Scientist: The target is a putative pterin-4-alpha-carbinolamine dehydratase from Pseudomonadota: MDLILKTCEPCKGDISPLTRAEAQNYINKTPMWTLSEGSNRIRREFKFVDYISALKFVNHVGNLSEAEGHHPEITFGWGYVNIEIFTHKINGLHENDFILASKINKVYS

The starting binder is a nanobody, numbered sequentially along its chain: QVQLQESGGGLVQPGGSLRLSCAASGSIENAYLMGWYRQPPGKQREWVATINFLGKTKYADSVKGRFAISRDNAKNTVYLQMNDLKPEDTAVYYCNAKWAVSESWGQGTQVTVSS

The predicted pose of the binder on its target:
Amino acid sequence: MDLILKTCEPCKGDISPLTRAEAQNYINKTPMWTLSEGSNRIRREFKFVDYISALKFVNHVGNLSEAEGHHPEITFGWGYVNIEIFTHKINGLHENDFILASKINKVYS
Amino acid sequence: QVQLQESGGGLVQPGGSLRLSCAASGSIENAYLMGWYRQPPGKQREWVATINFLGKTKYADSVKGRFAISRDNAKNTVYLQMNDLKPEDTAVYYCNAKWAVSESWGQGTQVTVSS
Repeated sequence: MDLILKTCEPCKGDISPLTRAEAQNYINKTPMWTLSEGSNRIRREFKFVDYISALKFVNHVGNLSEAEGHHPEITFGWGYVNIEIFTHKINGLHENDFILASKINKVYS
Repeated sequence: QVQLQESGGGLVQPGGSLRLSCAASGSIENAYLMGWYRQPPGKQREWVATINFLGKTKYADSVKGRFAISRDNAKNTVYLQMNDLKPEDTAVYYCNAKWAVSESWGQGTQVTVSS
């Protein structure tokens, strides 16, 4: 049940994205992440004191994402990292998105 | 697979000091968290101190002010400086490192604080 204990599984392209209600239930398990307006993306901004700290975080998230086989969109600059997650095969949200979000939170904490 | 090896344990009198070392067989740069845990006789393993990838340290209340964790990435080594040791600090001390999807533990080093 704890998302941090799960691993991302390959997503079958024939499944429907999570509904708004389902996504809201998942987002409650991933503090500081927000649902997009269409409930088809999740996003979080992470704060840092400088560019090098943000870059280090980006590299850790990159290693995590590659190991999970599930990849976010990352934008960063001086003092910040913005991360957006969704599942491309279904153009929406899947449990994998929240599993990755929970693990990204652990890297930051 | 990165292997961890602790050293520096031993017998010391109350009030004494020890410095534990945890040498990694490979780079610790990609480890987001490193730490020390201990298992007192007949008790469960408990958290002692951690240091994250930004160098931020955290300590258990029981050791705060007496213990200091540090890391030397060039040497792939994490240290625990233990000062003002007390009999209740007697335990096997384990080094731990966390990567994105894996975790390593050392074999442990015995610290005994006794008069």

All structures and outcomes here are computed predictions, with nothing measured in a lab.

In the first round, does F53Q with V101S leave binding unchanged?

Colleague: No, predicted binding goes down. The binder's Phe53, in CDR2, rests against target Lys56, Phe57, His60 and Val107, while its Val101, in CDR3, meets target Ala67. With both made polar, the binder has no reliable placement. Lost hydrophobic contact is a plausible cause, and the starting design remains the baseline.

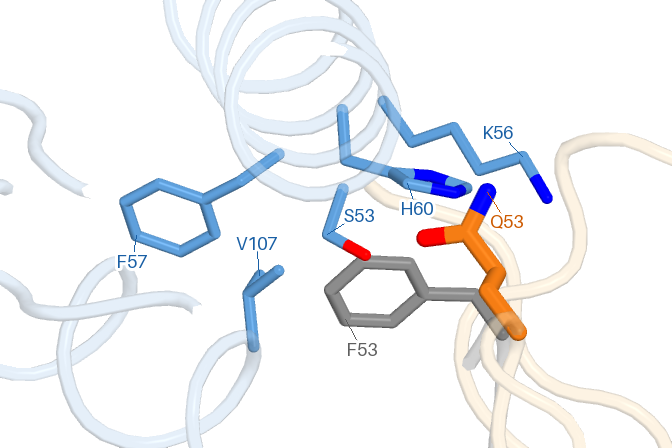
F53Q overlaid on the baseline pose, with the old side chain gray, the new one orange, and target residues including Phe57 and His60 blue. In every panel, a dashed line is a polar contact in that particular model; the description keeps to bonds found in a majority of the models.

Scientist: If the binder carried N30G and A100L, would it bind more strongly?

Colleague: No, binding is predicted to weaken. Binder Asn30 grazes target His60 and Asn63, and binder Ala100 sits against target Leu64. Glycine may loosen CDR1, or leucine may crowd the target helix, but the variant's position is too uncertain to tell.

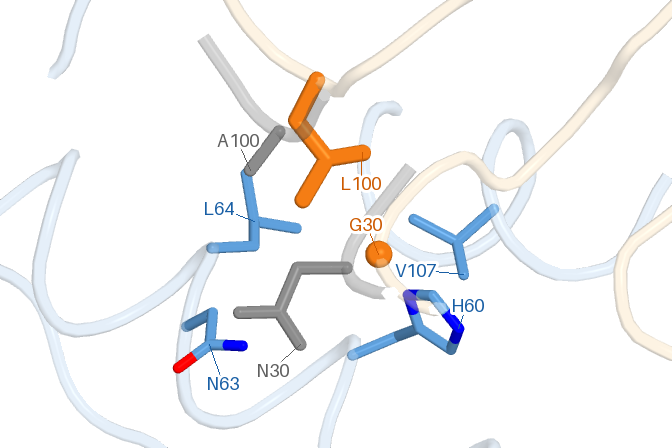
A100L and N30G near target His60, Asn63 and Leu64.

Scientist: True or false: Y32N with F53Y makes a weaker binder.

Colleague: True, as modelled. Binder Tyr32 lies against target His60, Lys106 and Val107. Asparagine removes that ring, while tyrosine at 53 adds a hydroxyl to the ring beside target Phe57. No dependable complex emerges, and either mutation could be responsible.

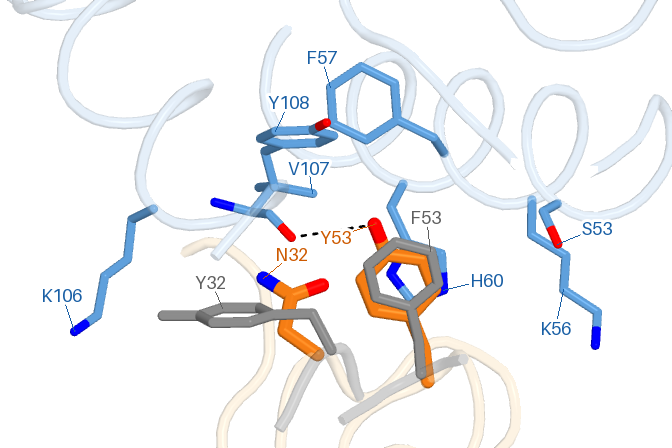
F53Y and Y32N with target Phe57, His60, Lys106 and Val107.

Scientist: Can you tell me whether F53I with V101E damages the interface?

Colleague: Yes, predicted binding suffers. Isoleucine lacks the flat face that binder Phe53 offers target Phe57 and His60, and glutamate puts a charge where valine meets target Ala67. The new contacts are unresolved.

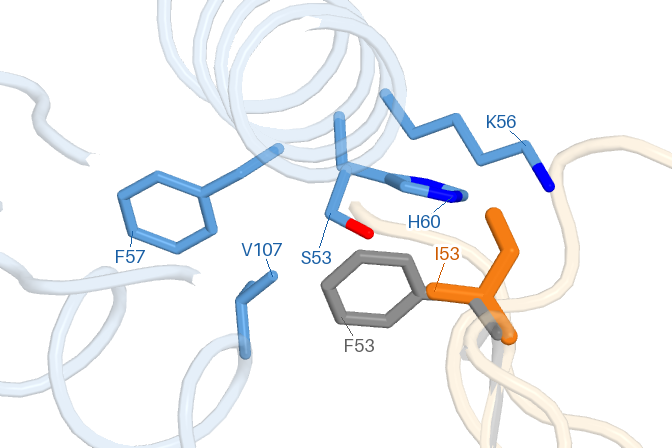
F53I overlaid near target Lys56, Phe57 and His60.

Scientist: Does N30K with Y32W leave binding as it is?

Colleague: No, predicted binding rises sharply, and both mutations enter the baseline. Binder Trp32 keeps tyrosine's target partners, His60, Lys106 and Val107, and its larger ring may cover them more fully. Binder Lys30 only skims target His60 and Asn63, as asparagine does, so tryptophan seems the likelier contributor, though the pair is not separated. The gain comes despite binder Ala100 losing contact with target Leu64.

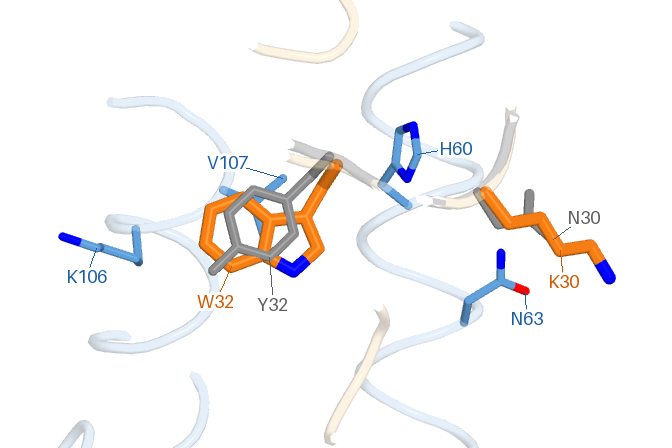
Y32W and N30K with target His60, Asn63, Lys106 and Val107.

Scientist: Would adding W32N and L54W to that baseline strengthen binding?

Colleague: No, it is expected to weaken greatly, with no clear binding mode left. Asparagine takes away the ring against target His60, Lys106 and Val107. Binder Leu54 nestles against target Phe48 and Ser53, where tryptophan may be too bulky.

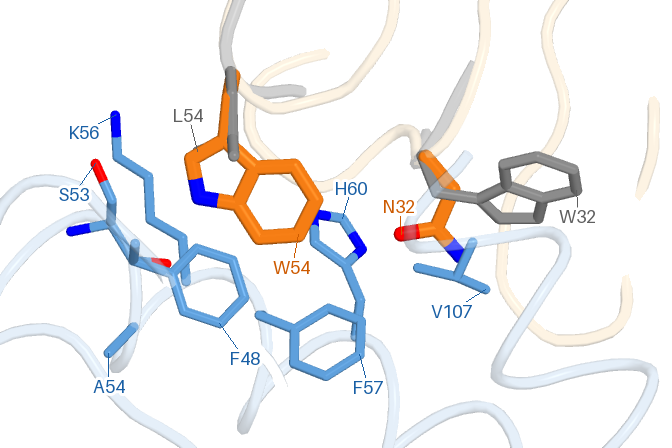
L54W and W32N overlaid near target Phe48, Ser53, His60 and Val107.

Scientist: True or false: E29D with V101D weakens binding.

Colleague: True, predicted binding drops, so neither is kept. Binder residue 29 brushes target His60 either way. In this baseline, binder Val101 leans on target Ala67 and Glu68, whereas aspartate only grazes Ala67, perhaps repelled by Glu68. A new hydrogen bond from binder Asn52 to the backbone of target Ser109 does not make up the difference.

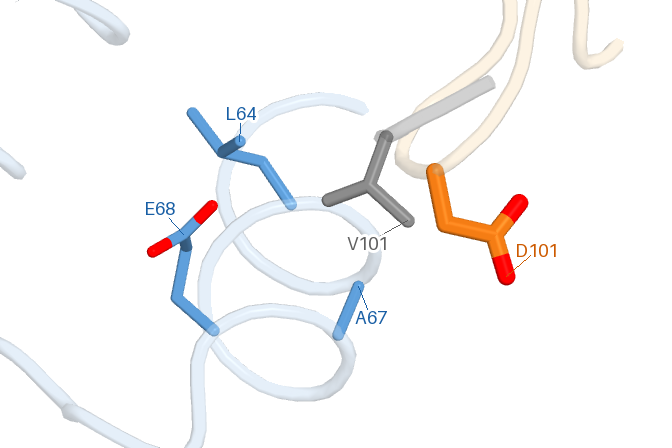
V101D beside target Leu64, Ala67 and Glu68.

Scientist: Can you say whether A31G with F53W harms the interface?

Colleague: Yes, modelled binding suffers badly, and the binder's position becomes uncertain. Its Ala31 has little contact with target His60, but glycine could make the loop more flexible. Tryptophan keeps position 53 aromatic, yet may not fit among target Lys56, Phe57, His60 and Val107.

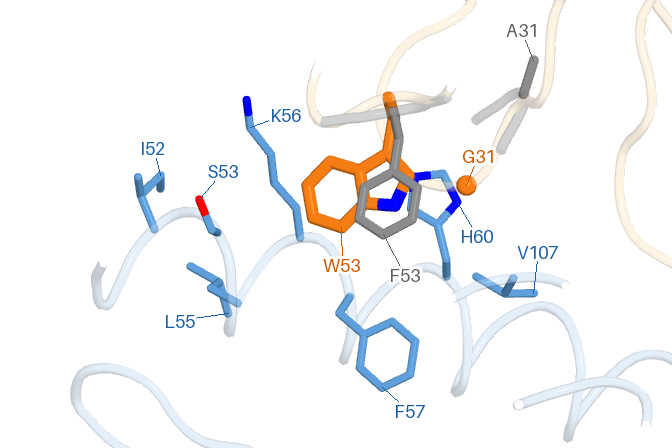
F53W and A31G overlaid near target Lys56, Phe57 and His60.

Scientist: Is binding unchanged by E29I with F53I?

Colleague: No, it falls steeply in the prediction, which gives no trustworthy arrangement. Binder Glu29 is at the fringe, just reaching target His60, while binder Phe53 is central. Both pairs containing F53I lose ground, suggesting that a branched hydrophobic side chain cannot replace the ring.

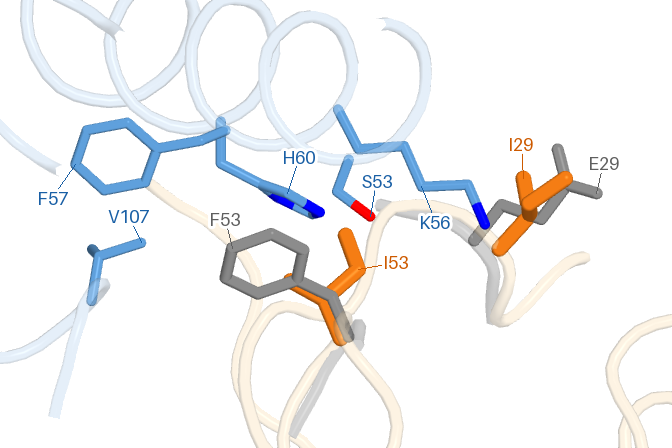
F53I and E29I overlaid near target Phe57, His60 and Val107.

Scientist: If the binder carried F53L and L54V, would binding get stronger?

Colleague: No, it is predicted to get much weaker. Both side chains stay hydrophobic but shrink, so they may no longer fill the target surface around Phe57 and Phe48. That is an inference from the old contacts, since the new ones cannot be assigned.

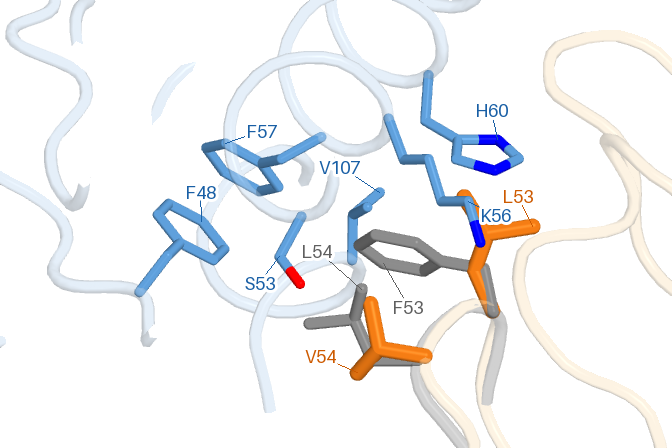
F53L and L54V overlaid near target Phe48, Ser53 and Phe57.

Scientist: True or false: W32Y with M34L gives a weaker binder.

Colleague: True, far weaker by prediction. Binder Tyr32 still meets target His60 and Val107 but loses Lys106. The binder's Ala100 also regains target Leu64, while its Val101 leaves target Glu68. Binder residue 34 has no consistent target contact in either form, which points toward tryptophan's importance, although M34L could act indirectly through loop shape.

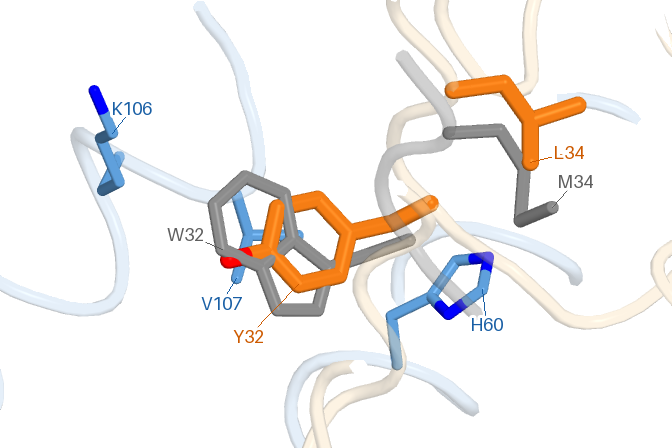
W32Y and M34L with target His60, Lys106 and Val107.

Scientist: Could you tell me whether N52D with L54F hurts the interface?

Colleague: Yes, computed binding suffers heavily, leaving no settled orientation. Binder Asn52 lightly touches target Tyr108 and Ser109, at the chain's end, where a negative charge may be unwelcome. Phenylalanine may also fit less well than leucine against target Phe48 and Ser53.

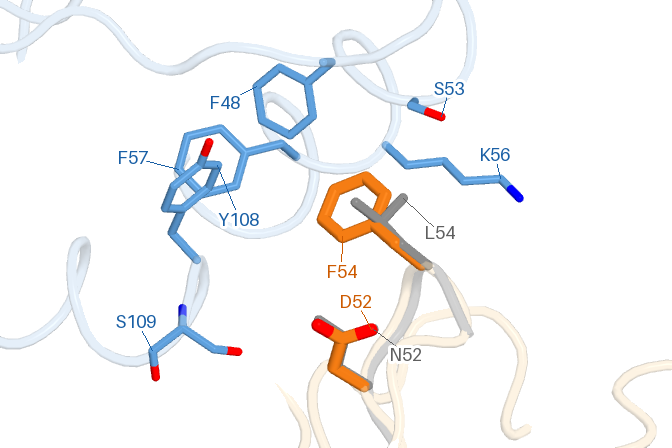
L54F and N52D overlaid near target Phe48, Ser53, Tyr108 and Ser109.

Scientist: Does F53R with A100Q leave binding unchanged?

Colleague: No, predicted binding drops a long way. Arginine replaces the central phenyl ring with a positive charge near target Lys56. Glutamine enlarges binder Ala100, which in this baseline sits against target Asn63. Either could disrupt the fit, but the modelled complex is too doubtful to show how.

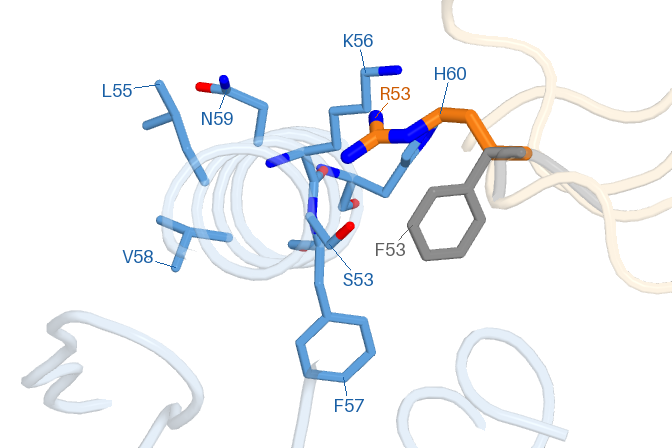
F53R overlaid near target Lys56, Phe57 and His60.

Scientist: With L54S and A100K, would the binder hold more tightly?

Colleague: No, its predicted hold is much weaker, with no convincing placement. Serine gives up the hydrophobic bulk that binder Leu54 presents to target Phe48. Lysine puts a long, charged chain where a methyl group meets target Asn63. Both may contribute.

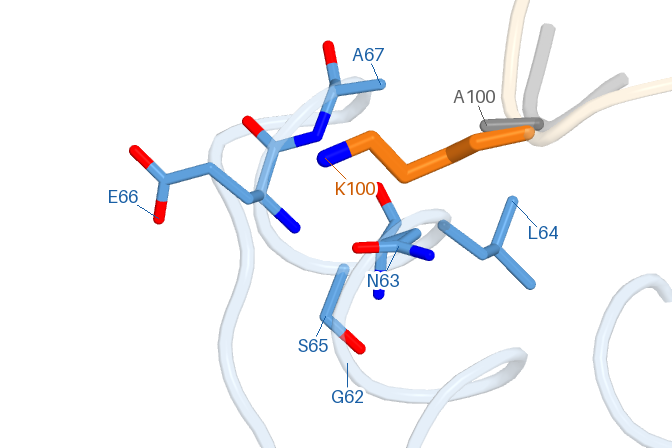
A100K overlaid near target Asn63, Leu64 and Ala67.

Scientist: True or false: N52D with L54I reduces binding.

Colleague: True, the predicted loss is large, and the new contacts are unclear. Isoleucine branches closer to the backbone than leucine, which could spoil the fit against target Phe48 and Ser53. However, N52D accompanies both this mutation and L54F, so a charge near target Ser109 could explain both results.

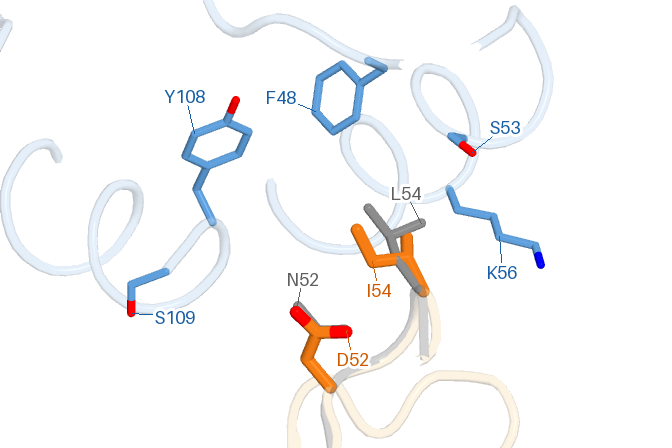
L54I and N52D overlaid near target Phe48, Ser53 and Ser109.

Scientist: Can you tell me whether A31M with V101D damages the interface?

Colleague: No, predicted binding benefits greatly, and both mutations join Lys30 and Trp32 in the baseline. Binder Met31 only brushes target His60, like alanine before it. Binder Asp101 keeps valine's contacts with target Ala67 and Glu68, despite bringing two negative charges close. These contacts do not explain the gain. Since V101D loses alongside E29D, either methionine is the helpful change or aspartate's effect depends on its context.

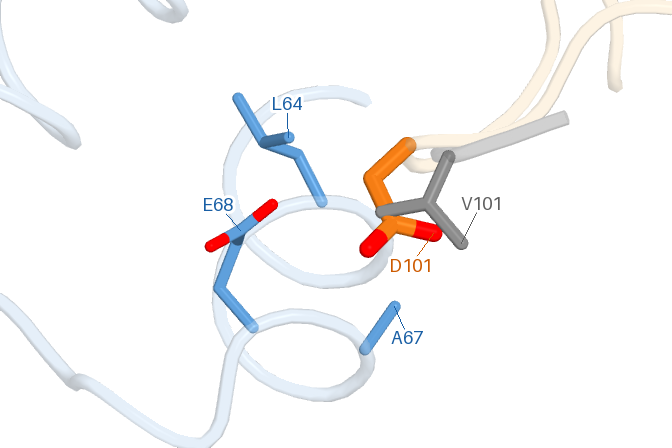
V101D with target Leu64, Ala67 and Glu68.

Scientist: Does binding stay the same with K58E and D101F?

Colleague: No, modelled binding goes far down. Binder residue 58 loses its faint contact with target Ser109. Binder Phe101 leaves target Ala67 and Glu68 for Ile4, Leu64 and Lys103. Removing the like-charge pairing and adding hydrophobic contact sounds favorable, but the shift, or the charge reversal at 58, may cost more.

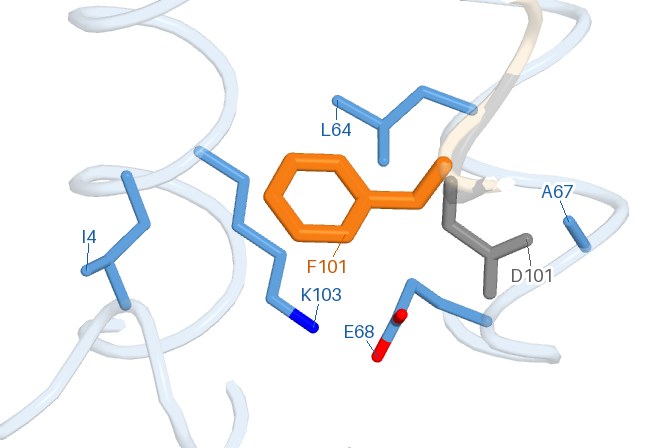
D101F among target Ile4, Leu64, Ala67, Glu68 and Lys103.

Scientist: If the binder carried M31A and W32Y, would binding strengthen?

Colleague: No, restoring these starting residues greatly weakens predicted binding. Both positions keep their target partners, but binder Asp101 loses target Ala67 and Glu68. Binder Ala100 regains target Leu64, and binder Asn52 hydrogen-bonds to the backbone of target Ser109, without rescuing the design. Both pairs containing W32Y fare poorly, which supports a preference for the larger ring.

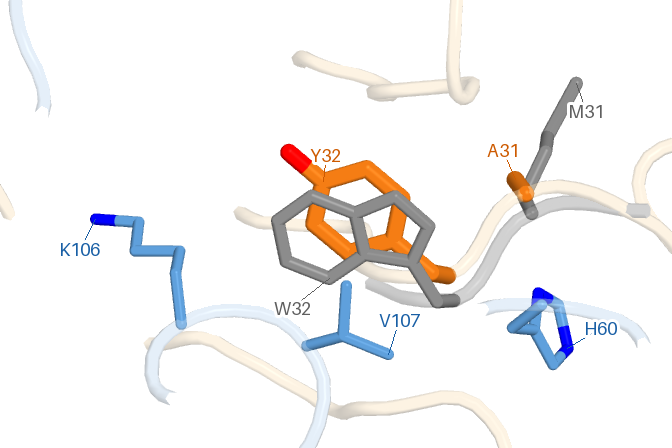
W32Y and M31A beside target His60, Lys106 and Val107.

Scientist: True or false: W32I with N52L weakens the binder.

Colleague: True, predicted binding is far weaker, with no well-defined complex. Isoleucine probably cannot span target His60, Lys106 and Val107 as tryptophan does, and leucine removes a polar group next to target Ser109. The baseline stands.

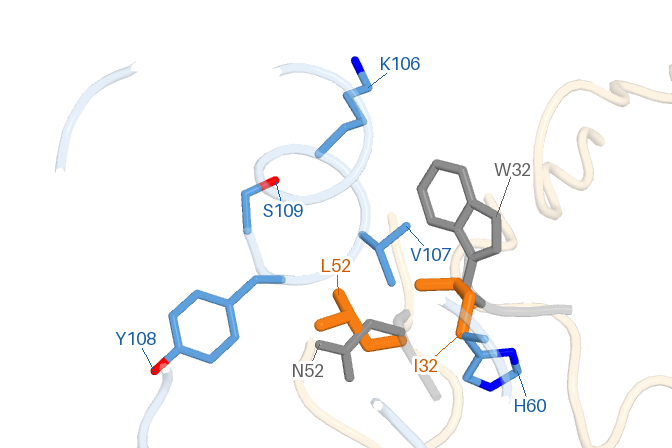
W32I and N52L overlaid near target His60, Lys106, Val107 and Ser109.

Scientist: Which design is best overall?

Colleague: The one carrying N30K, A31M, Y32W and V101D, which has a confidently modelled interface and far better predicted binding than the start: QVQLQESGGGLVQPGGSLRLSCAASGSIEKMWLMGWYRQPPGKQREWVATINFLGKTKYADSVKGRFAISRDNAKNTVYLQMNDLKPEDTAVYYCNAKWADSESWGQGTQVTVSS

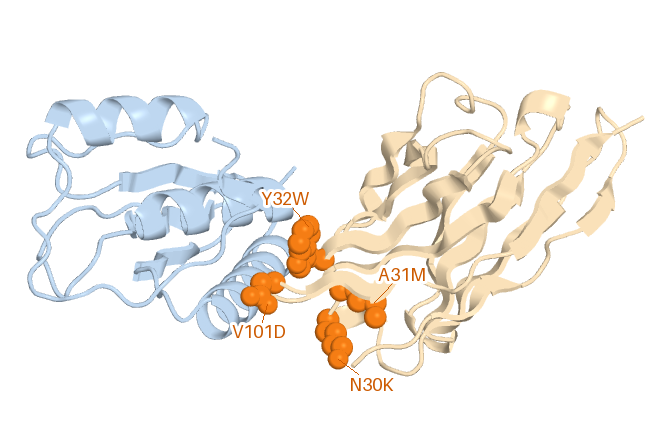
The final complex, with the target pale blue, the binder pale orange and side chains that differ from the start as orange spheres.

Scientist: So what does this target want from a binder?

Colleague: The predictions favor a closely fitted hydrophobic core: tryptophan at 32 against target His60, Lys106 and Val107, phenylalanine at 53 against target Lys56, Phe57, His60 and Val107, and leucine at 54 against target Phe48 and Ser53. In CDR3 they favor compact side chains, with alanine at 100 beside target Asn63 and valine or aspartate at 101 beside target Ala67 and Glu68. Aspartate comes out ahead only together with binder Met31, which, like binder Lys30, has no clear contact role.

Because the mutations come in pairs, each single preference is an inference. On that basis, the predictions favor keeping the binder's Asn52 and Lys58, and avoiding smaller residues at 32, bulk at 100 or 101, and replacements at 53 or 54, even chemically similar ones.